# Mutating a nanobody against an MmcQ/YjbR family protein

The target was an MmcQ/YjbR family DNA-binding protein from Proteiniclasticum sp. QWL-01. All structures and binding effects described here were predicted by a model, and experiments might show something different.

Target sequence: MAIHKSDQFSQRIRDVIEADWSVRPDRPWPDQPRYEVFRHQLSGKWFGVMMVIAGDKIGLAGPDPAAILNLKGDPLQISFLLCQPGFRPAWHMNKKHWFTVLLDGTVGIEPIRELIRISHGLTE

Starting nanobody: EVQLQASGGGLVQAGGSLRLSCAASRSISSFIVMGWYRQAPGKQRELVASISSKGKTYYPDSVKGRFAISRDNAENTVYLQMNSLKPEDTAVYYCNTVTRDMEEFWGQGTQVTVSS

Modelled complex:
Amino acid sequence: MAIHKSDQFSQRIRDVIEADWSVRPDRPWPDQPRYEVFRHQLSGKWFGVMMVIAGDKIGLAGPDPAAILNLKGDPLQISFLLCQPGFRPAWHMNKKHWFTVLLDGTVGIEPIRELIRISHGLTE
Amino acid sequence: EVQLQASGGGLVQAGGSLRLSCAASRSISSFIVMGWYRQAPGKQRELVASISSKGKTYYPDSVKGRFAISRDNAENTVYLQMNSLKPEDTAVYYCNTVTRDMEEFWGQGTQVTVSS
């Protein structure tokens, strides 16, 4: 089932973040319990925001739920990523410095891991 | 630009109460969420209370029933009432907000120390 696979993929991403950066997400939005924030431990700055949103809000067909991860990136790199499958302009965040990756398996775990590493470095 | 000023920390005996205040430099009705976090030395900053623009609240189990967050839109202030305090609640407490543009702002911390 697509939703079940997406939940497993999202969990693998959480596991990678915990393994590599010792960060567990928090959920600061009571109205949006499926929005999760990954923060630097000392500064509290976000380096990733995981969400579940209606798919048509990011240009997918129909309103079925889509799991996404917002990450910070260099604007030039973002312009290249947006030409590739599985990437979208940032949902609800500054589109110049953030981008959205779909957590549906279109982009593999290891490429996403490298994008997280870049976002973590840019938000230091 | 949002500036947040946290205050109300101090030293209190276990079982006691404190009320923290977080004053904002602009109308808090424009924020999607405001929250209180705490950080003990060497630990990750943790969420202890949040309140949405619609008044919905969240508390982790470690403080649920003891802490209460509230907001006063007229005063642009968010409060954290902390009751039945325990030594484990000792930390620097930070208020924070997220704007509708998904920008996050932090206040300066206020120290809460609970003696046994």

Residues are numbered sequentially along each chain, without an antibody scheme.

The starting design engaged the target with its CDRs and framework. Around one target loop, binder I32 and V33 lay against W29, while binder S50, K56 and Y58 gathered at P30. Binder S50 also hydrogen-bonded to the backbone of target P28, and binder S52 to target D31. In CDR3, V98 and M102 touched target W29 and W46, with M102 extending to target H92 and M93, and E104 formed a salt bridge with target R39. From the framework, Y37 hydrogen-bonded to target D26 and R39, W106 rested on that arginine, and Q39 and R45 bonded to the target backbone at Q41 and L42.

## 1. V33T

This CDR1 mutation was predicted to be harmful, so the starting design remained the baseline. The valine had rested on target W29. Threonine has nearly the same shape but trades a methyl for a hydroxyl, which may have weakened that nonpolar contact. The candidate could not be placed reliably, leaving the hydroxyl's role unknown.

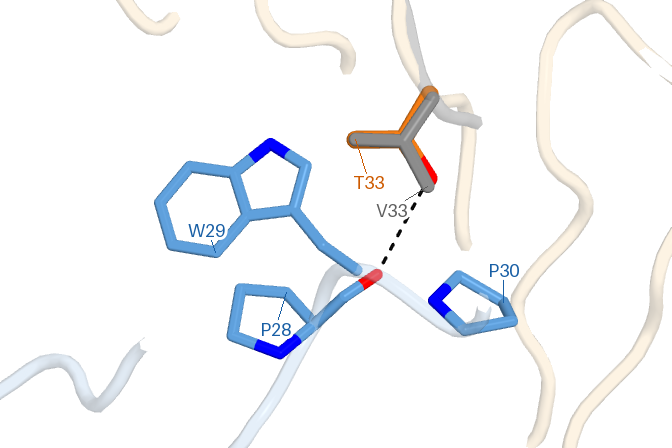
V33T beside target P28, W29 and P30, with the old side chain gray, the new one orange and target residues blue. In every panel, a dashed line is a polar contact in that particular model; the text follows the consensus of the predictions, so the two can differ.

## 2. S50R+Y58M

The calculation disfavored this CDR2 pair. Both original residues had touched target P30, and the serine had also bonded to the target P28 backbone. Arginine needs far more room than serine, and methionine lacks a flat ring to lay against proline. With no dependable model of the complex, neither mutation could be singled out.

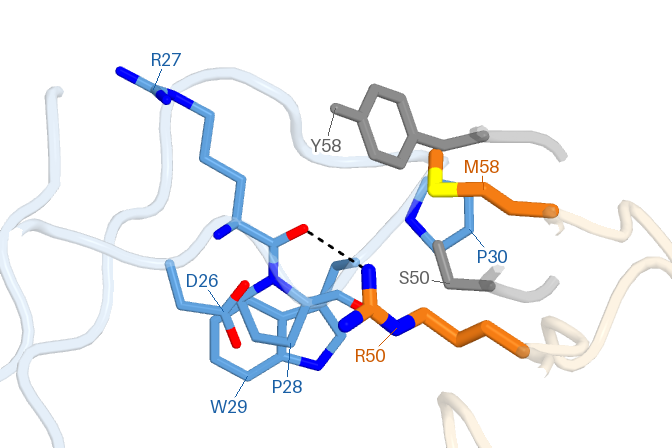
S50R+Y58M beside the target stretch from D26 to P30.

## 3. S50L

Predicted affinity fell with leucine at binder position 50. Its side chain cannot reproduce the serine's hydrogen bond to the target P28 backbone, and it adds bulk near target P30. Either could have mattered, though the candidate's placement was too uncertain to tell.

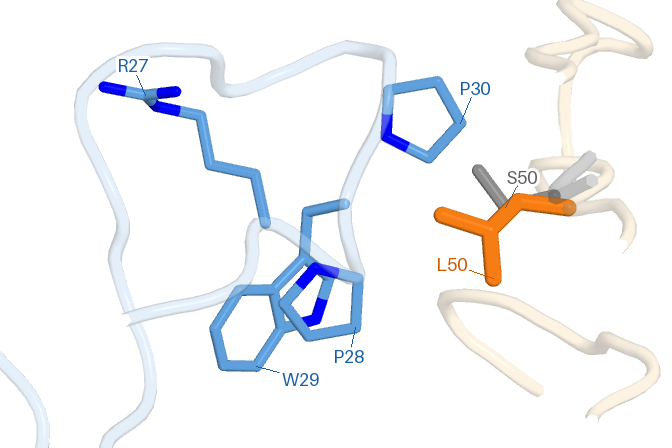
S50L with target R27, P28, W29 and P30.

## 4. K56F

The modelled interface deteriorated with K56F, and the baseline stayed as it was. This CDR2 lysine had lain along target P30 and D31, where a flexible, positive side chain plausibly suited the acidic neighbor. Phenylalanine is stiffer and uncharged, and no trustworthy arrangement emerged to show where its ring went.

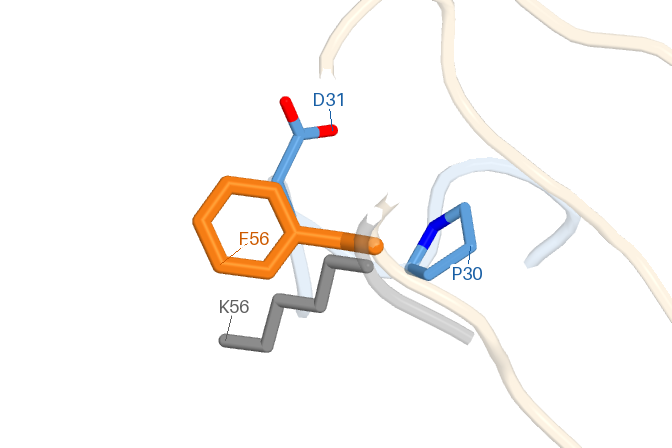
K56F next to target P30 and D31.

## 5. E104D

Shortening this CDR3 acid was predicted to be helpful, and E104D entered the baseline. Aspartate kept the salt bridge to target R39, along with the hydrogen bond and packing at target W46. Nearby, binder Y37 shifted its packing from target R39 to D26, and binder W106 gained contact with target G44. Holding the same charge on a shorter arm may have let the framework settle more comfortably.

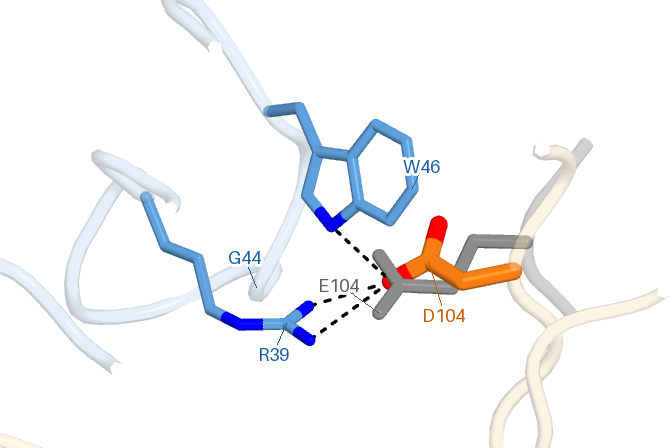
E104D among target R39, G44 and W46.

## 6. D104I

Predicted affinity dropped sharply with D104I, so the aspartate stayed. Isoleucine can neither pair with the charge of target R39 nor accept a side-chain hydrogen bond from target W46. The model found no convincing placement, consistent with the carboxylate having served as an anchor.

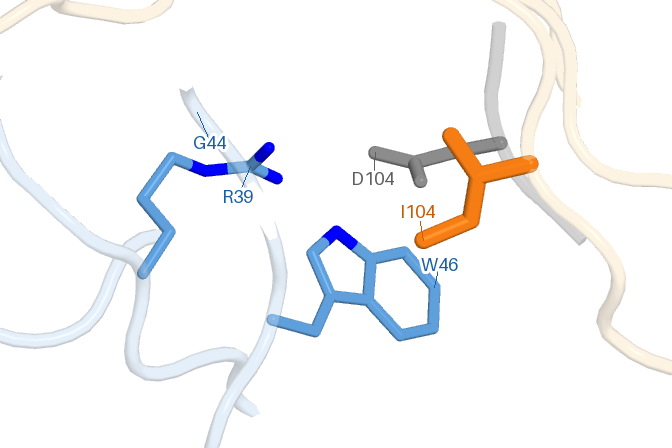
D104I with target R39, G44 and W46.

## 7. M102F

The modelled interface improved with M102F, which was carried forward. In the baseline, this CDR3 methionine had touched target W29, W46 and H92. Phenylalanine kept those partners and also reached target Y35, M51 and M93. Aromatic rings and methionines make good surroundings for a phenyl group, and the broader side chain probably filled this pocket more completely.

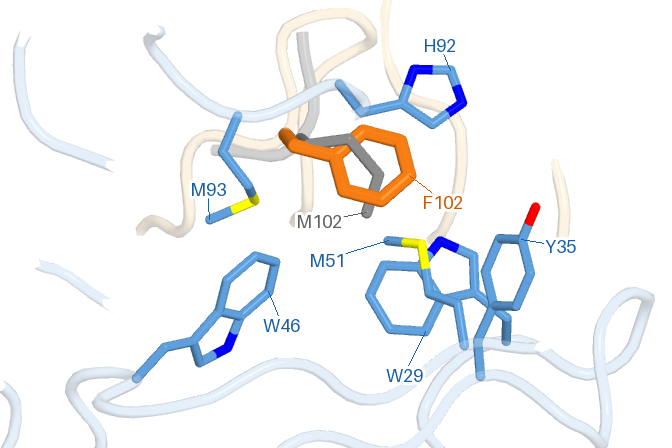
M102F amid target W29, Y35, W46, M51, H92 and M93.

## 8. D104L

Leucine at binder position 104 was strongly disfavored by the calculation and was dropped. Like isoleucine, it removed the carboxylate that had engaged target R39 and W46, and it gave no reliable complex. The similar result from differently branched side chains suggested a problem of chemistry more than shape.

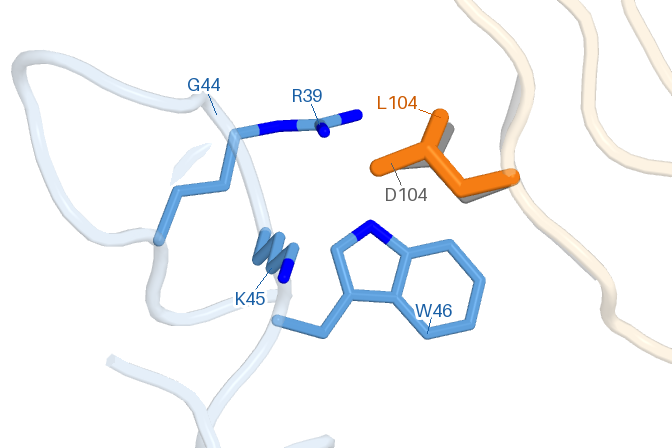
D104L laid onto the earlier design's pose, with target R39, G44, K45 and W46.

## 9. V33T+V98I

Predicted affinity rose substantially, and both mutations joined the baseline. Binder T33 exchanged the valine's contact with target W29 for a hydrogen bond to the target P28 backbone. Binder I98 kept its hold on target W29 and W46 and, with its extra carbon, reached P28 too. Binder D104 lost its hydrogen bond to target W46.

V33T alone had been disfavored in the starting design, so the threonine may have needed the isoleucine or the intervening CDR3 mutations. V98I was never tried alone, and the gain could be assigned only to the pair.

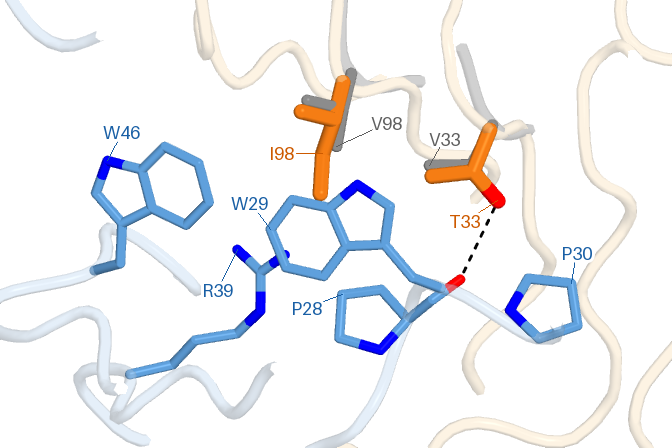
V33T+V98I with target P28, W29, P30, R39 and W46.

## 10. I98L

The modelled interface deteriorated severely with I98L, and isoleucine was retained. It had fitted against target P28, W29 and W46, whereas the leucine candidate could not be positioned with any certainty. Since the two residues match in size and are similarly hydrophobic, the site may prefer branching next to the backbone, a feature isoleucine shares with the original valine.

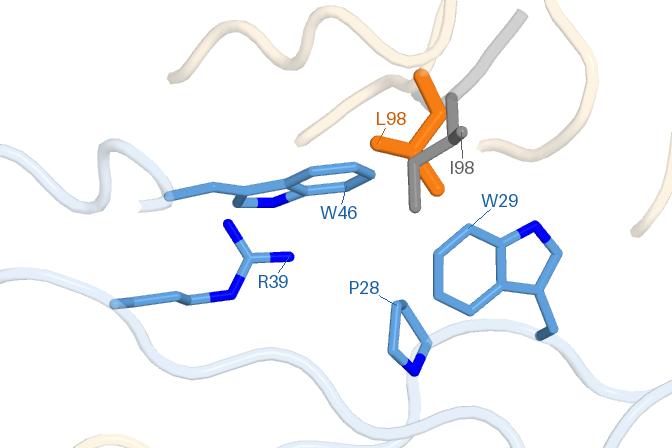
I98L near target P28, W29, R39 and W46.

## 11. S52H

This CDR2 mutation was predicted to be very harmful and was discarded. The baseline serine by then simply rested against target P30. Histidine kept that contact and added packing and a hydrogen bond with target D31, but binder S50 lost its bond to the target P28 backbone. The larger ring may have gained its contacts by disturbing its neighbor's fit.

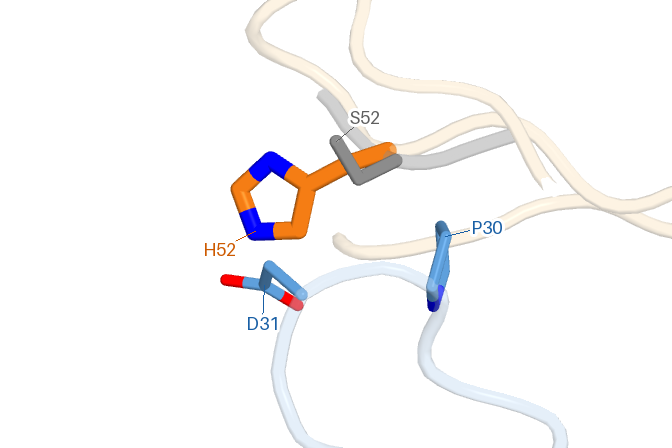
S52H beside target P30 and D31.

## 12. F102L

Predicted affinity fell steeply with F102L, so phenylalanine remained. Leucine still touched target W29, H92 and M93 but no longer reached Y35, W46 or M51. Together with the earlier methionine, this suggested that being hydrophobic was insufficient here and that the pocket rewarded the reach and flat face of a ring.

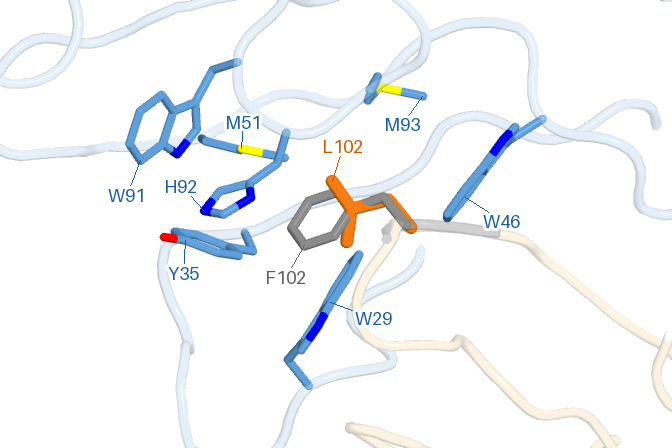
F102L amid target W29, Y35, W46, M51, W91, H92 and M93.

## 13. S50L

On the updated baseline, S50L was again disfavored by the calculation and left out. This time the contacts could be read: leucine lay against target P28 and P30 without the serine's backbone hydrogen bond. Binder Y58 came away from target P30, while binder K56 gained a bond to that proline's backbone. The new contacts apparently did not repay the losses.

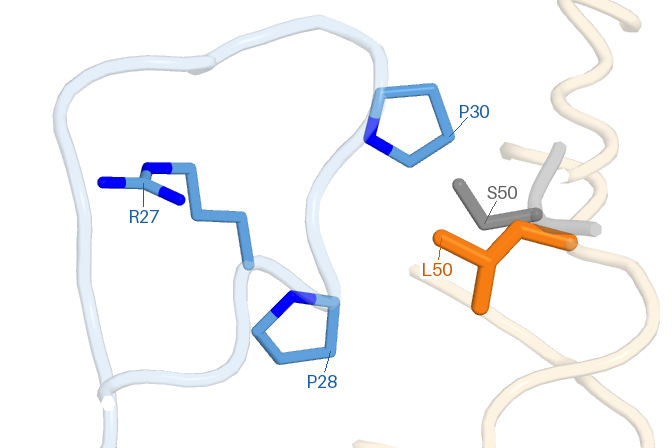
S50L alongside target R27, P28 and P30.

## 14. I32S

The calculation favored I32S, and the candidate became the baseline. Where the CDR1 isoleucine had leaned on target W29, serine formed a hydrogen bond with it, and neighboring binder T33 gained packing against the same residue. Tryptophan offers a polar NH as well as a nonpolar face, and a small hydroxyl side chain may have allowed CDR1 to use both.

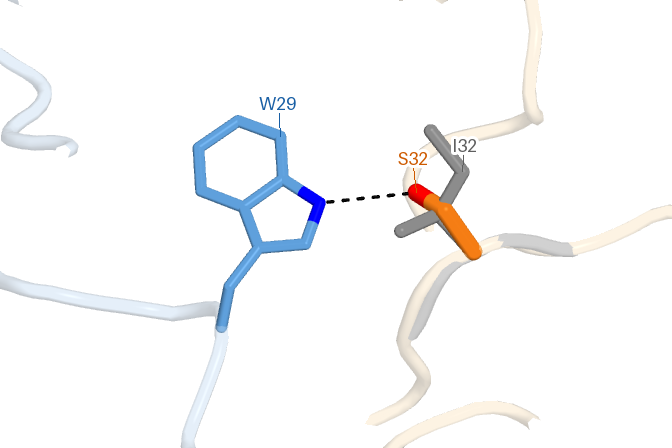
I32S next to target W29.

## 15. Y58D+D104E

The modelled interface deteriorated with this pair, and neither mutation was kept. Binder D58 still touched target P30, while E104 held the salt bridge to target R39 and restored the hydrogen bond to target W46. Binder Y37 gained contacts with target R39, but binder Q39, R45 and S50 lost their bonds to the target backbone at Q41, L42 and P28. The longer acid, less favorable earlier too, may have shifted the nanobody, though its effect could not be separated from losing the tyrosine.

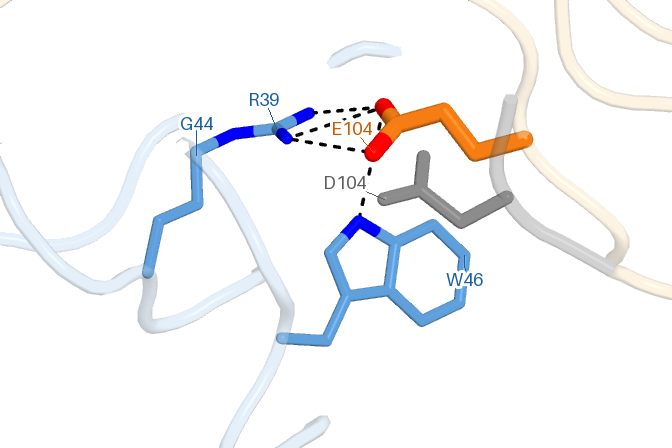
D104E with target R39, G44 and W46.

## 16. R100N

R100N was predicted to be harmless but brought no clear gain, leaving the baseline unchanged. Arginine and asparagine alike only grazed target H92. This CDR3 side chain seemed too peripheral for the change in length and charge to count for much.

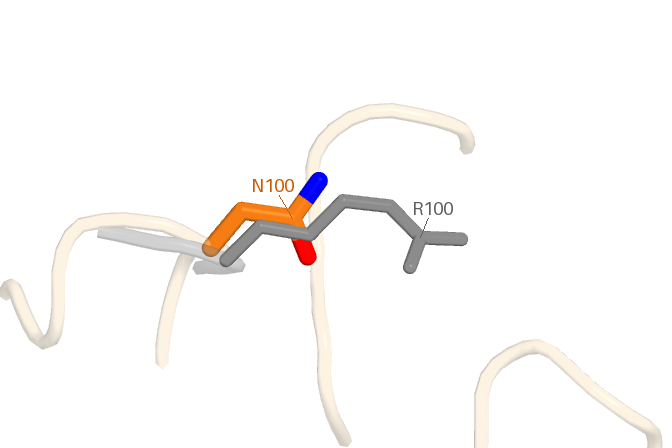
R100N, with no target residue near enough to be drawn.

## 17. S32F+D104V

Together these mutations were predicted to be very harmful, and both were dropped. Binder F32 lay against target W29 and Y35 in place of the serine's hydrogen bond. Binder V104 still touched target W46 but could make no salt bridge. Binder Y37 left target D26 to bond with R39, and the binder R100 backbone bonded to target H92. The lost charge was a likely contributor, given the other nonpolar replacements, but the phenylalanine may have shared the blame.

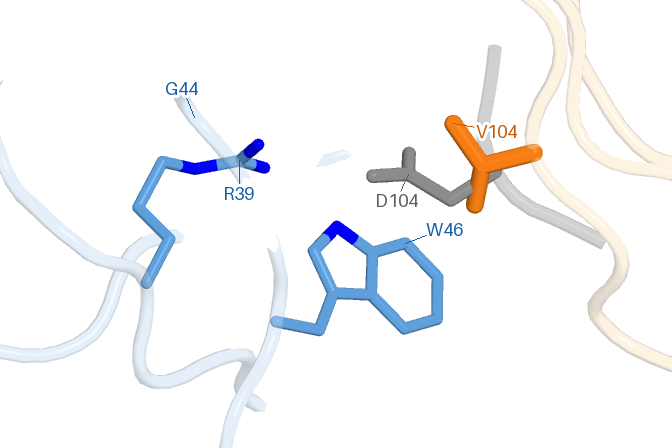
D104V among target R39, G44 and W46.

## 18. D104S

Predicted affinity fell with D104S, so aspartate was retained. Serine stayed in contact with target W46 but gave up the salt bridge to target R39, which binder Y37 then engaged through packing and a hydrogen bond. The penalty was milder than with isoleucine or leucine on earlier baselines, perhaps because a small polar group is easier to accommodate beside arginine.

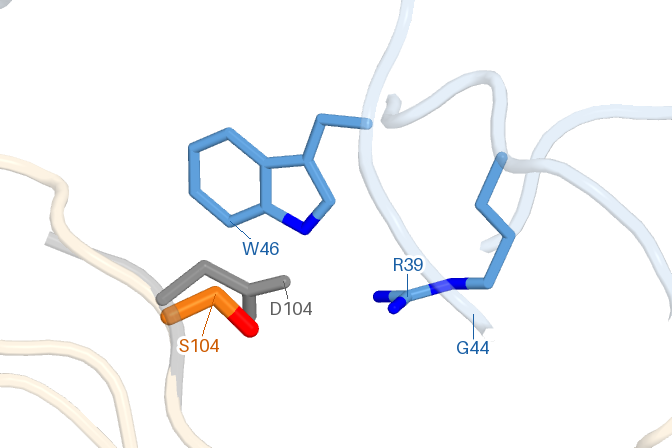
D104S near target R39, G44 and W46.

## 19. T57K+I98D

The calculation strongly disfavored this combination, and the baseline stood. Binder T57 had only brushed target P30, whereas I98 had sat against target P28, W29 and W46. Burying a carboxylate among those rings would be costly, making I98D the likelier cause. However, neither mutation was tested alone, and the modelled complex was too uncertain to interpret.

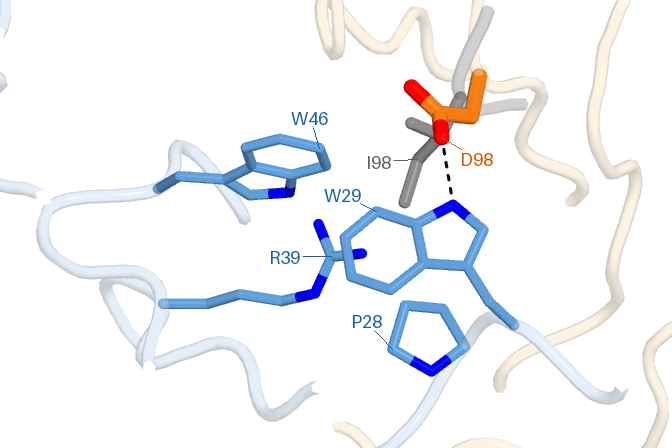
I98D with target P28, W29, R39 and W46.

## The resulting design

The best design was candidate 14, carrying I32S+V33T+V98I+M102F+E104D. The calculation favored it by a wide margin over the start, and its interface was modelled with confidence.

Final nanobody: EVQLQASGGGLVQAGGSLRLSCAASRSISSFSTMGWYRQAPGKQRELVASISSKGKTYYPDSVKGRFAISRDNAENTVYLQMNSLKPEDTAVYYCNTITRDFEDFWGQGTQVTVSS

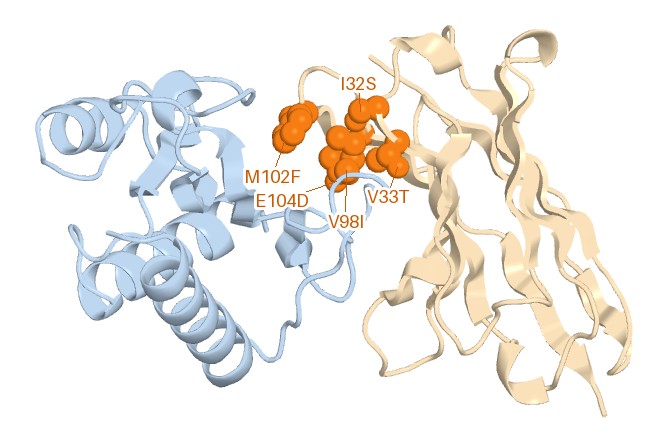
The whole final complex, with the target pale blue, the binder pale orange and side chains that differ from the start as orange spheres.

## What this target wants from a binder

The predictions favored closely fitted nonpolar side chains around target W29 and W46. Binder position 102 did best with phenylalanine, which in the final model met target W29, Y35, M51, H92 and M93. Position 98 suited a β-branched hydrophobic residue, with the best result coming from isoleucine accompanied by threonine at 33, bonded to the target P28 backbone. Beside this core, target R39 called for an acid at binder position 104, preferably aspartate.

Along the target loop from P28 to D31, the calculation preferred small hydroxyl-bearing residues, with serine at binder positions 32, 50 and 52, while binder K56 and Y58 covered target P30. Framework residues Y37, Q39, Q44, R45 and W106 extended the interface across target D26, R39 and the stretch from Q41 to G44, though none was varied.

The predictions argued against removing the charge at binder position 104, placing leucine at 98 or 102, adding bulk at 50 or 52, putting phenylalanine at 56 and, less certainly, burying a charge at 98. They also favored preserving hydrogen bonds to the target backbone, since candidates that lost them fared worse even when they gained other contacts.